# Substitutions in a minibinder against a HicB family antitoxin

The target is a type II toxin-antitoxin system HicB family antitoxin from Dyadobacter.

Target sequence: MKKPKIVLEVIKEEDGFSAIADIDDKFIGTQGDNMDELKQNILEVVNLTFSEDGFTYSIDEIELRLPIEKPETLLH

Starting binder sequence: SRKEEYLEILRAGKEFAKENGLSPKDVFAIVNKIFNNEEFYKEFIEKSGGKRFLKDPEERKEAFEFVIEILKEQ

Modelled complex:
Amino acid sequence: MKKPKIVLEVIKEEDGFSAIADIDDKFIGTQGDNMDELKQNILEVVNLTFSEDGFTYSIDEIELRLPIEKPETLLH
Amino acid sequence: SRKEEYLEILRAGKEFAKENGLSPKDVFAIVNKIFNNEEFYKEFIEKSGGKRFLKDPEERKEAFEFVIEILKEQ
Repeated sequence: MKKPKIVLEVIKEEDGFSAIADIDDKFIGTQGDNMDELKQNILEVVNLTFSEDGFTYSIDEIELRLPIEKPETLLH
Repeated sequence: SRKEEYLEILRAGKEFAKENGLSPKDVFAIVNKIFNNEEFYKEFIEKSGGKRFLKDPEERKEAFEFVIEILKEQ
């Protein structure tokens, strides 16, 4: 199996951000108080999750899908 | 969905860490292990009485501490 492409959904929280994904048969999730902390925590949890499969990621190999800037998505 | 459940448990884990003076990062790693192991996930949900951990600090403490103890035995 090839090295999975990592794409996380970022969700704005009242006091920070969450990042979540379901990749292959594995779940990835973490939080951060700001985007810099979130990115650090993402790197850690991704490598925790996939190191047993023999893969190592750098932050530039991880795509973040940031929240939509249209607040109406949150209303409906 | 399983992603929504993970997010709920992740939020509860952050609250558990705050309530008990623990590092949120250590608890996020625990949540990752819970959600990626069917047996740990079942044990956590059963111990928490379904989803009472979302609203009740005592229930989440009991459930998280239970799983932490199991992880120490490995």

All structures and changes in binding here are computed predictions, not measurements.

## K to R at position 14

The binder's K14, on helix 1, forms a salt bridge with target D33. With arginine in its place, the mutant comes out behind in the prediction.

R14 keeps that bridge and reaches target D15 and Q31, but binder N32 loses its hydrogen bond to the target backbone and binder K3 loses some packing. These losses may outweigh the local gains. The starting design remains the baseline.

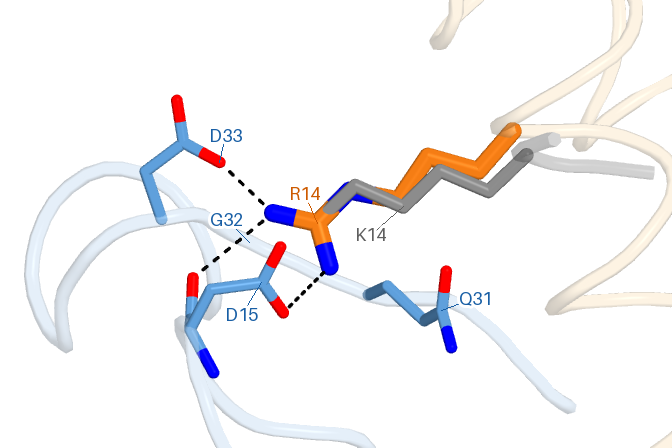
K to R at position 14 near target D15, Q31 and D33, with the old side chain gray, the new one orange and target residues blue. Each close-up shows one of several predicted models, with close polar atoms joined by dashes; the text goes by what most predictions agree on, which may be fewer bonds.

## K to E at position 3 and L to P at position 10

On helix 1, binder K3 pairs with target E9 and touches I20, A21 and D22, while binder L10 rests on target G29 and T30. The predicted effect is strongly negative.

No reliable bound structure emerges. Proline may break the helix, and glutamate may repel target E9, but their effects cannot be separated.

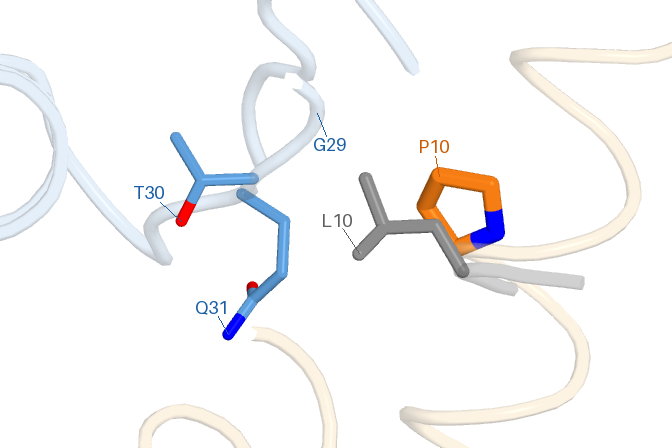
L to P at position 10, with target G29, T30 and Q31.

## K to L at position 25 and F to A at position 28

On helix 2, binder K25 forms a salt bridge with target E44, and binder F28 lies against target Q31. Together these substitutions are predicted to be neutral, and neither is kept.

L25 touches target N41 and E44, and A28 meets target T30. The salt bridge seems replaceable, although a gain at one position could mask a loss at the other.

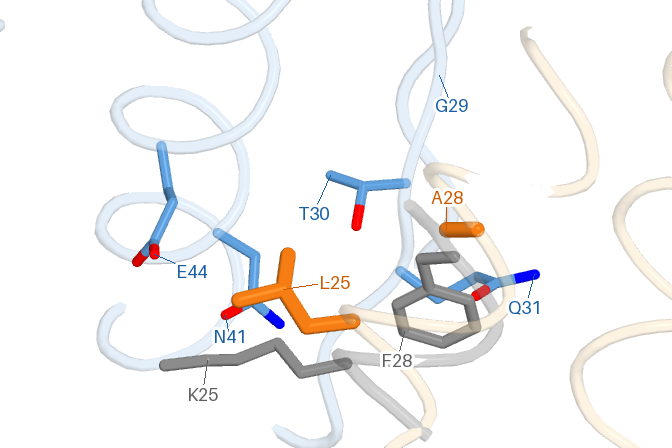
K to L at position 25 and F to A at position 28, with target T30, Q31, N41 and E44.

## E to K at position 62

Binder E62, on helix 5, has no lasting contact with the target. Reversing its charge leaves the prediction essentially unchanged, so the baseline stays. K62 finds no steady partner either, which probably explains the result.

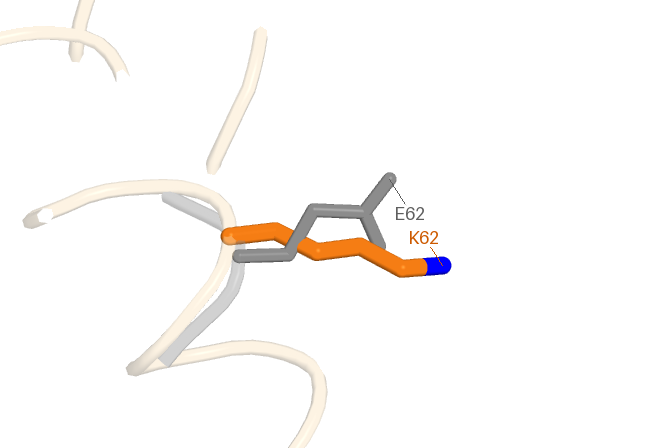
E to K at position 62, with no target residue near enough to draw.

## L to E at position 7 and N to L at position 36

Binder L7, on helix 1, grazes target I11, E13, S18 and I20. Binder N36, on helix 2, rests against target F27 and hydrogen-bonds to its backbone. The mutant is expected to be a much weaker binder.

Its placement on the target is uncertain. Plausibly, glutamate is unwelcome beside two isoleucines and another acid, while leucine cannot supply the side-chain hydrogen bond. Either or both could be responsible.

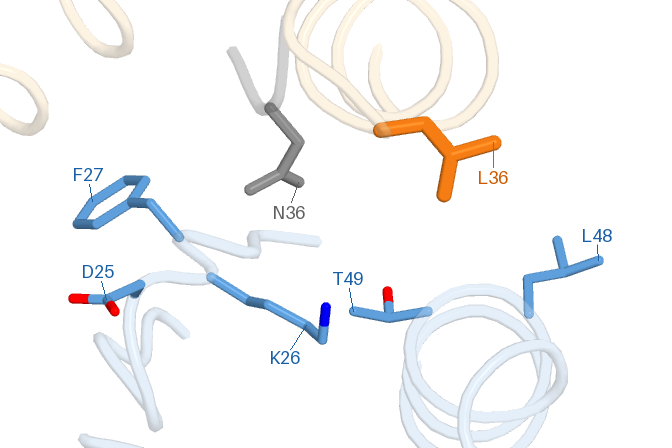
N to L at position 36, with target K26, F27 and T49.

## Y to L at position 6 and K to F at position 25

Binder Y6, on helix 1, covers target I20, F27, I28 and G29 and hydrogen-bonds to the G29 backbone. Binder K25 pairs with target E44. This mutant comes out ahead in the prediction and becomes the baseline.

L6 touches only target I20, while F25 spreads over N41, E44, V45 and L48 on a target helix. Binder N32 shifts its hydrogen bond from the backbone of target F27 to that of G29. Broader nonpolar packing may help, with N32 taking over the tyrosine's polar role, but neither substitution can be credited alone.

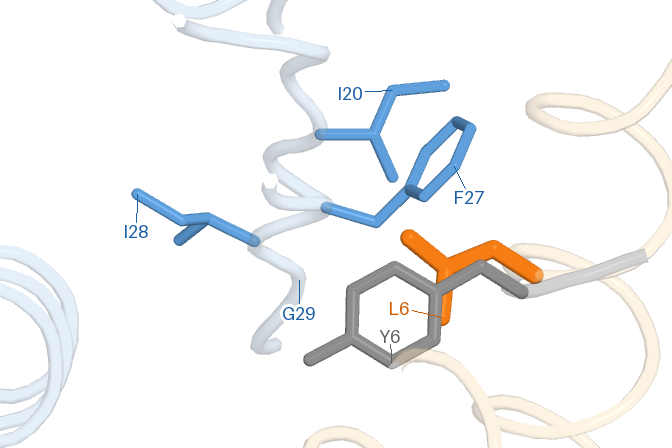
Y to L at position 6, with target I20, F27, I28 and G29.

## A to I at position 29

Binder A29, on helix 2, makes no consistent target contact. Isoleucine here is predicted to be beneficial and joins the baseline.

I29 reaches target V45 and L48, although binder F25 gives up its contact with V45. The larger side chain likely fills space that alanine leaves empty against this hydrophobic patch.

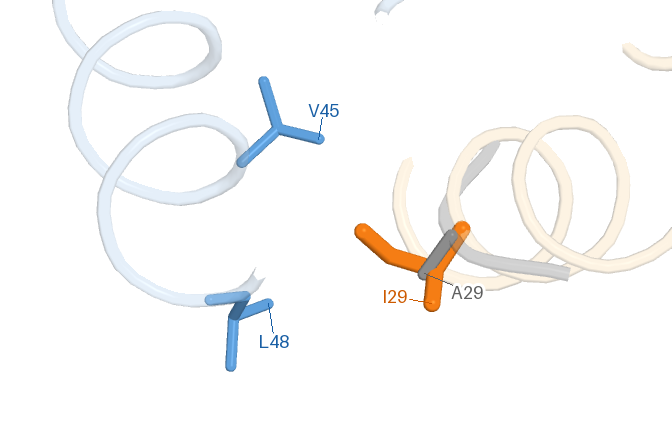
A to I at position 29, with target V45 and L48.

## F to M at position 25

In this baseline, binder F25 lies against target N41 and E44. The methionine mutant comes out about level in the prediction, so F25 stays.

M25 keeps both contacts and adds target V45, which binder I29 loses. A flexible nonpolar chain apparently serves about as well as the ring.

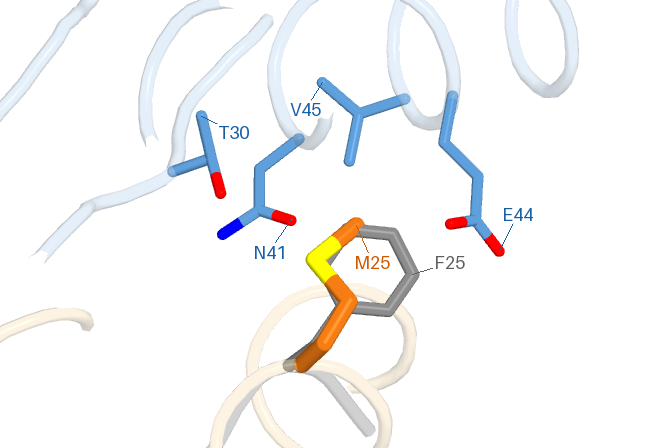
F to M at position 25, with target N41, E44 and V45.

## K to A at position 14 and F to Y at position 25

Binder K14 bridges to target D33, and binder F25 contacts target N41 and E44. The predicted effect of the pair is negative.

A14 only brushes target Q31, while Y25 hydrogen-bonds to target E44 but leaves N41. Losing the salt bridge is a plausible cost, though the more polar ring may contribute too.

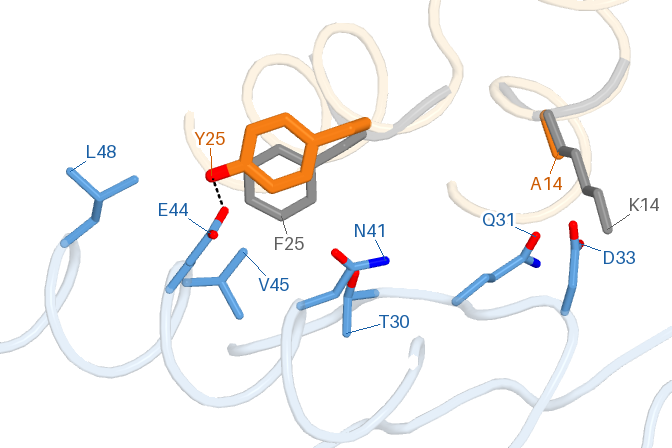
K to A at position 14 and F to Y at position 25, with target Q31, D33, N41 and E44.

## F to W at position 35

Binder F35, on helix 2, sits against target F27. Tryptophan is predicted to be strongly deleterious.

W35 still meets F27, but contacts shift elsewhere. Binder K33 and N37 reach target L48 and E52, while binder L10 and N32 lose packing against target T30 and G29. The bulkier ring may nudge the binder away from that target strand.

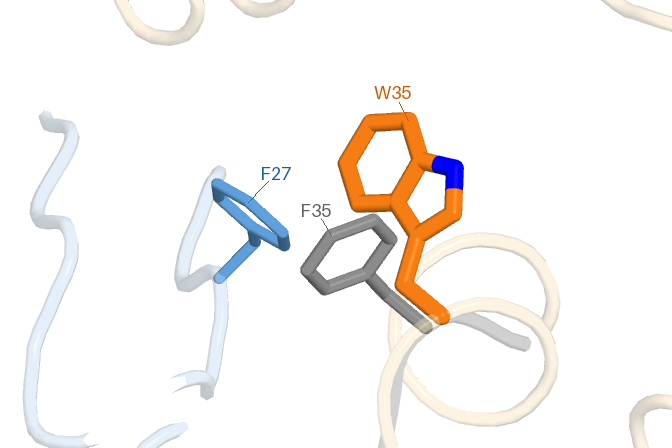
F to W at position 35 beside target F27, with the old binder laid onto the new pose.

## N to Y at position 36

Binder N36 touches target F27 and hydrogen-bonds to its backbone. With tyrosine, the mutant falls far behind in the prediction.

Y36 contacts target K26, F27 and T49, and its hydrogen bond goes to T49 instead. Binder K3 also loses its salt bridge, and binder I29 its contact with target V45. The short amide probably provides a close backbone fit that extra packing cannot replace.

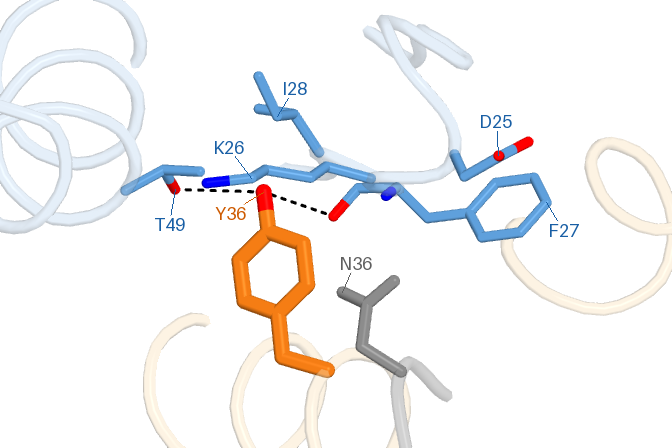
N to Y at position 36, with target K26, F27 and T49.

## N to S at position 32

Binder N32, on helix 2, nestles against target G29 and hydrogen-bonds to its backbone. The serine mutant is expected to bind far more weakly.

S32 merely skims target F27, I28, G29 and V45. Although polar, serine seems too short to make the same hydrogen bond.

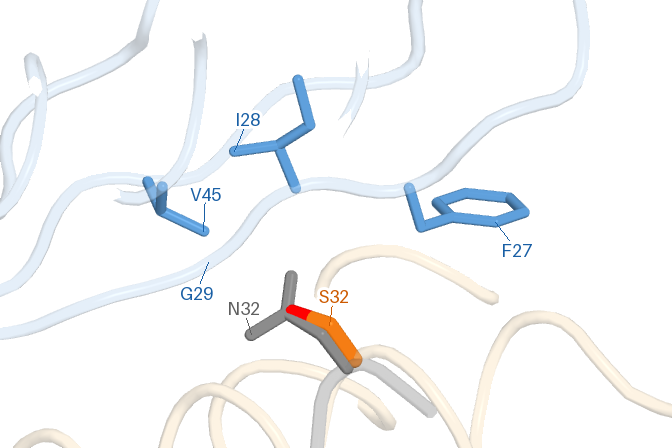
N to S at position 32, with target F27, I28, G29 and V45.

## L to F at position 7

In the current baseline, binder L7 rests on target strand residues I11 and I20. Phenylalanine has a large negative predicted effect.

F7 keeps both contacts and adds target S18, so the contacts do not explain the result. The rigid ring may be hard to accommodate.

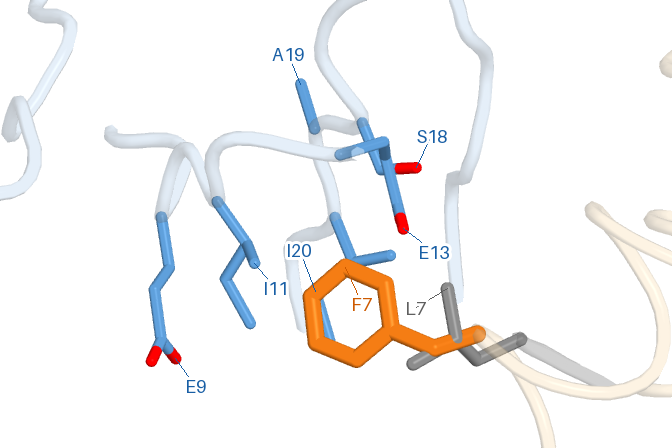
L to F at position 7, with target I11, S18 and I20.

## L to I at position 6

Binder L6 contacts target I20. Its isomer isoleucine is predicted to be deleterious.

I6 touches target F27 instead of I20. Branching nearer the backbone may steer the side chain away from a better fit, even though its size is unchanged.

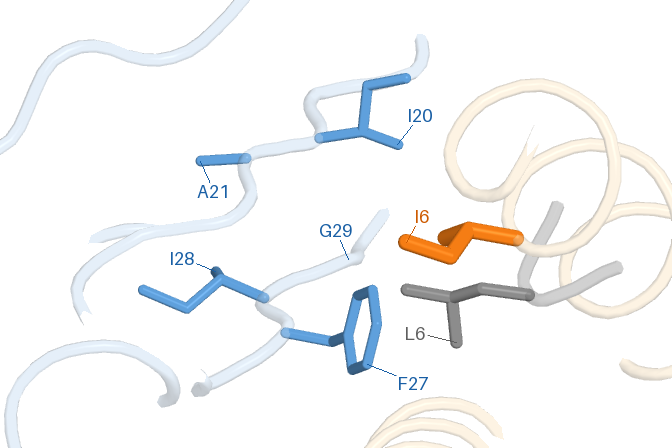
L to I at position 6, with target I20 and F27.

## L to F at position 6 and F to Y at position 35

Binder L6 leans on target I20, and binder F35 on target F27. The double mutant is expected to be a weaker binder.

F6 spans target I20, F27 and G29, and Y35 stays on F27, but binder N32 loses its packing against G29. The ring at position 6 might crowd N32, although the new hydroxyl at position 35 could also be costly.

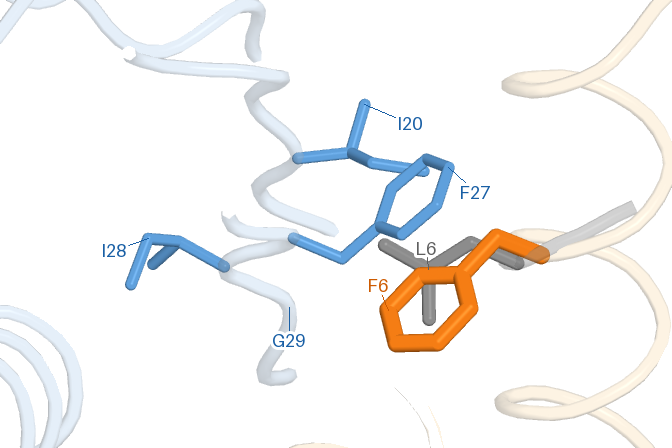
L to F at position 6, with target I20, F27 and G29.

## K to M at position 3

Binder K3 forms a salt bridge with target E9 and touches target I20. The predicted effect of methionine is positive, and this mutant becomes the baseline.

M3 gives up the bridge and lies across target I20, A21 and F27. Covering this nonpolar surface is probably worth more than a charge pair that must compete with water.

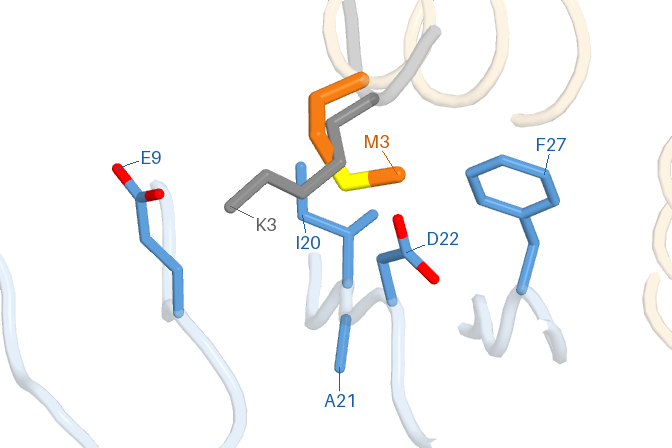
K to M at position 3, with target E9, I20, A21 and F27.

## R to K at position 2 and K to R at position 14

On helix 1, binder R2 lies along target F27, and binder K14 pairs with target D33. Both substitutions preserve charge. The mutant comes out behind in the prediction, and the baseline is retained.

K2 still touches F27, and R14 again adds target D15 and Q31 while keeping D33. The contacts offer no clear explanation. Arginine at position 14 is a suspect because it also trails when tried alone, but position 2 may contribute.

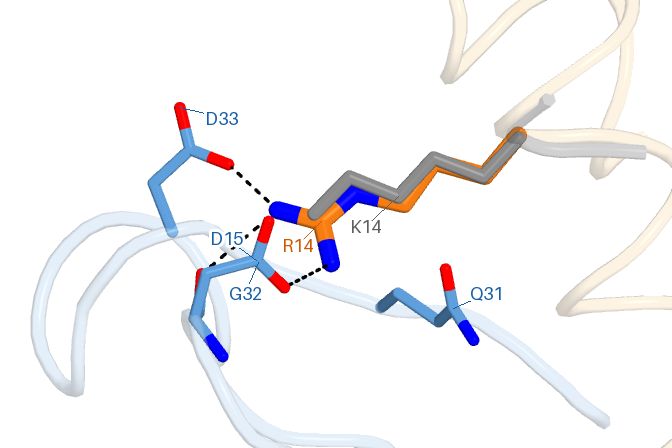
K to R at position 14, with target D15, Q31 and D33.

## The final design

The best design carries K to M at position 3, Y to L at position 6, K to F at position 25 and A to I at position 29. It is expected to be a much stronger binder than the starting design, and its interface is modelled with confidence.

Final sequence: SRMEELLEILRAGKEFAKENGLSPFDVFIIVNKIFNNEEFYKEFIEKSGGKRFLKDPEERKEAFEFVIEILKEQ

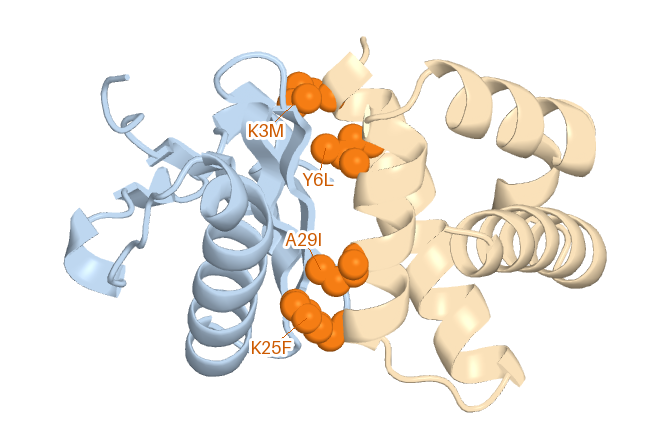
The final complex, with the target pale blue, the binder pale orange and side chains that differ from the start as orange spheres.

## What the predictions favor

On binder helix 1, the predictions favor nonpolar, nonaromatic side chains against the target's strands: M3 on I20, A21 and F27, L6 on I20, L7 on I11, and L10 on G29 and T30. Alongside them, binder R11 and K14 pair with target E13 and D33, and binder R2 rests on target F27.

On binder helix 2, they favor phenylalanine or methionine at position 25 and isoleucine at position 29, facing the target helix from N41 to L48. Binder F28 covers target T30 and Q31, and binder F35 meets target F27. Positions 32 and 36 do best with asparagine, whose amide hydrogen-bonds to the target backbone.

The predictions argue against replacing those asparagines, and against isoleucine at binder position 6, phenylalanine at 7, arginine at 14 and tryptophan at 35. Proline at 10 and glutamate at 3 or 7 look risky, though each appears only in a double mutant. Extra contacts alone are a poor guide: this target seems to reward nonpolar coverage that preserves hydrogen bonding to its backbone.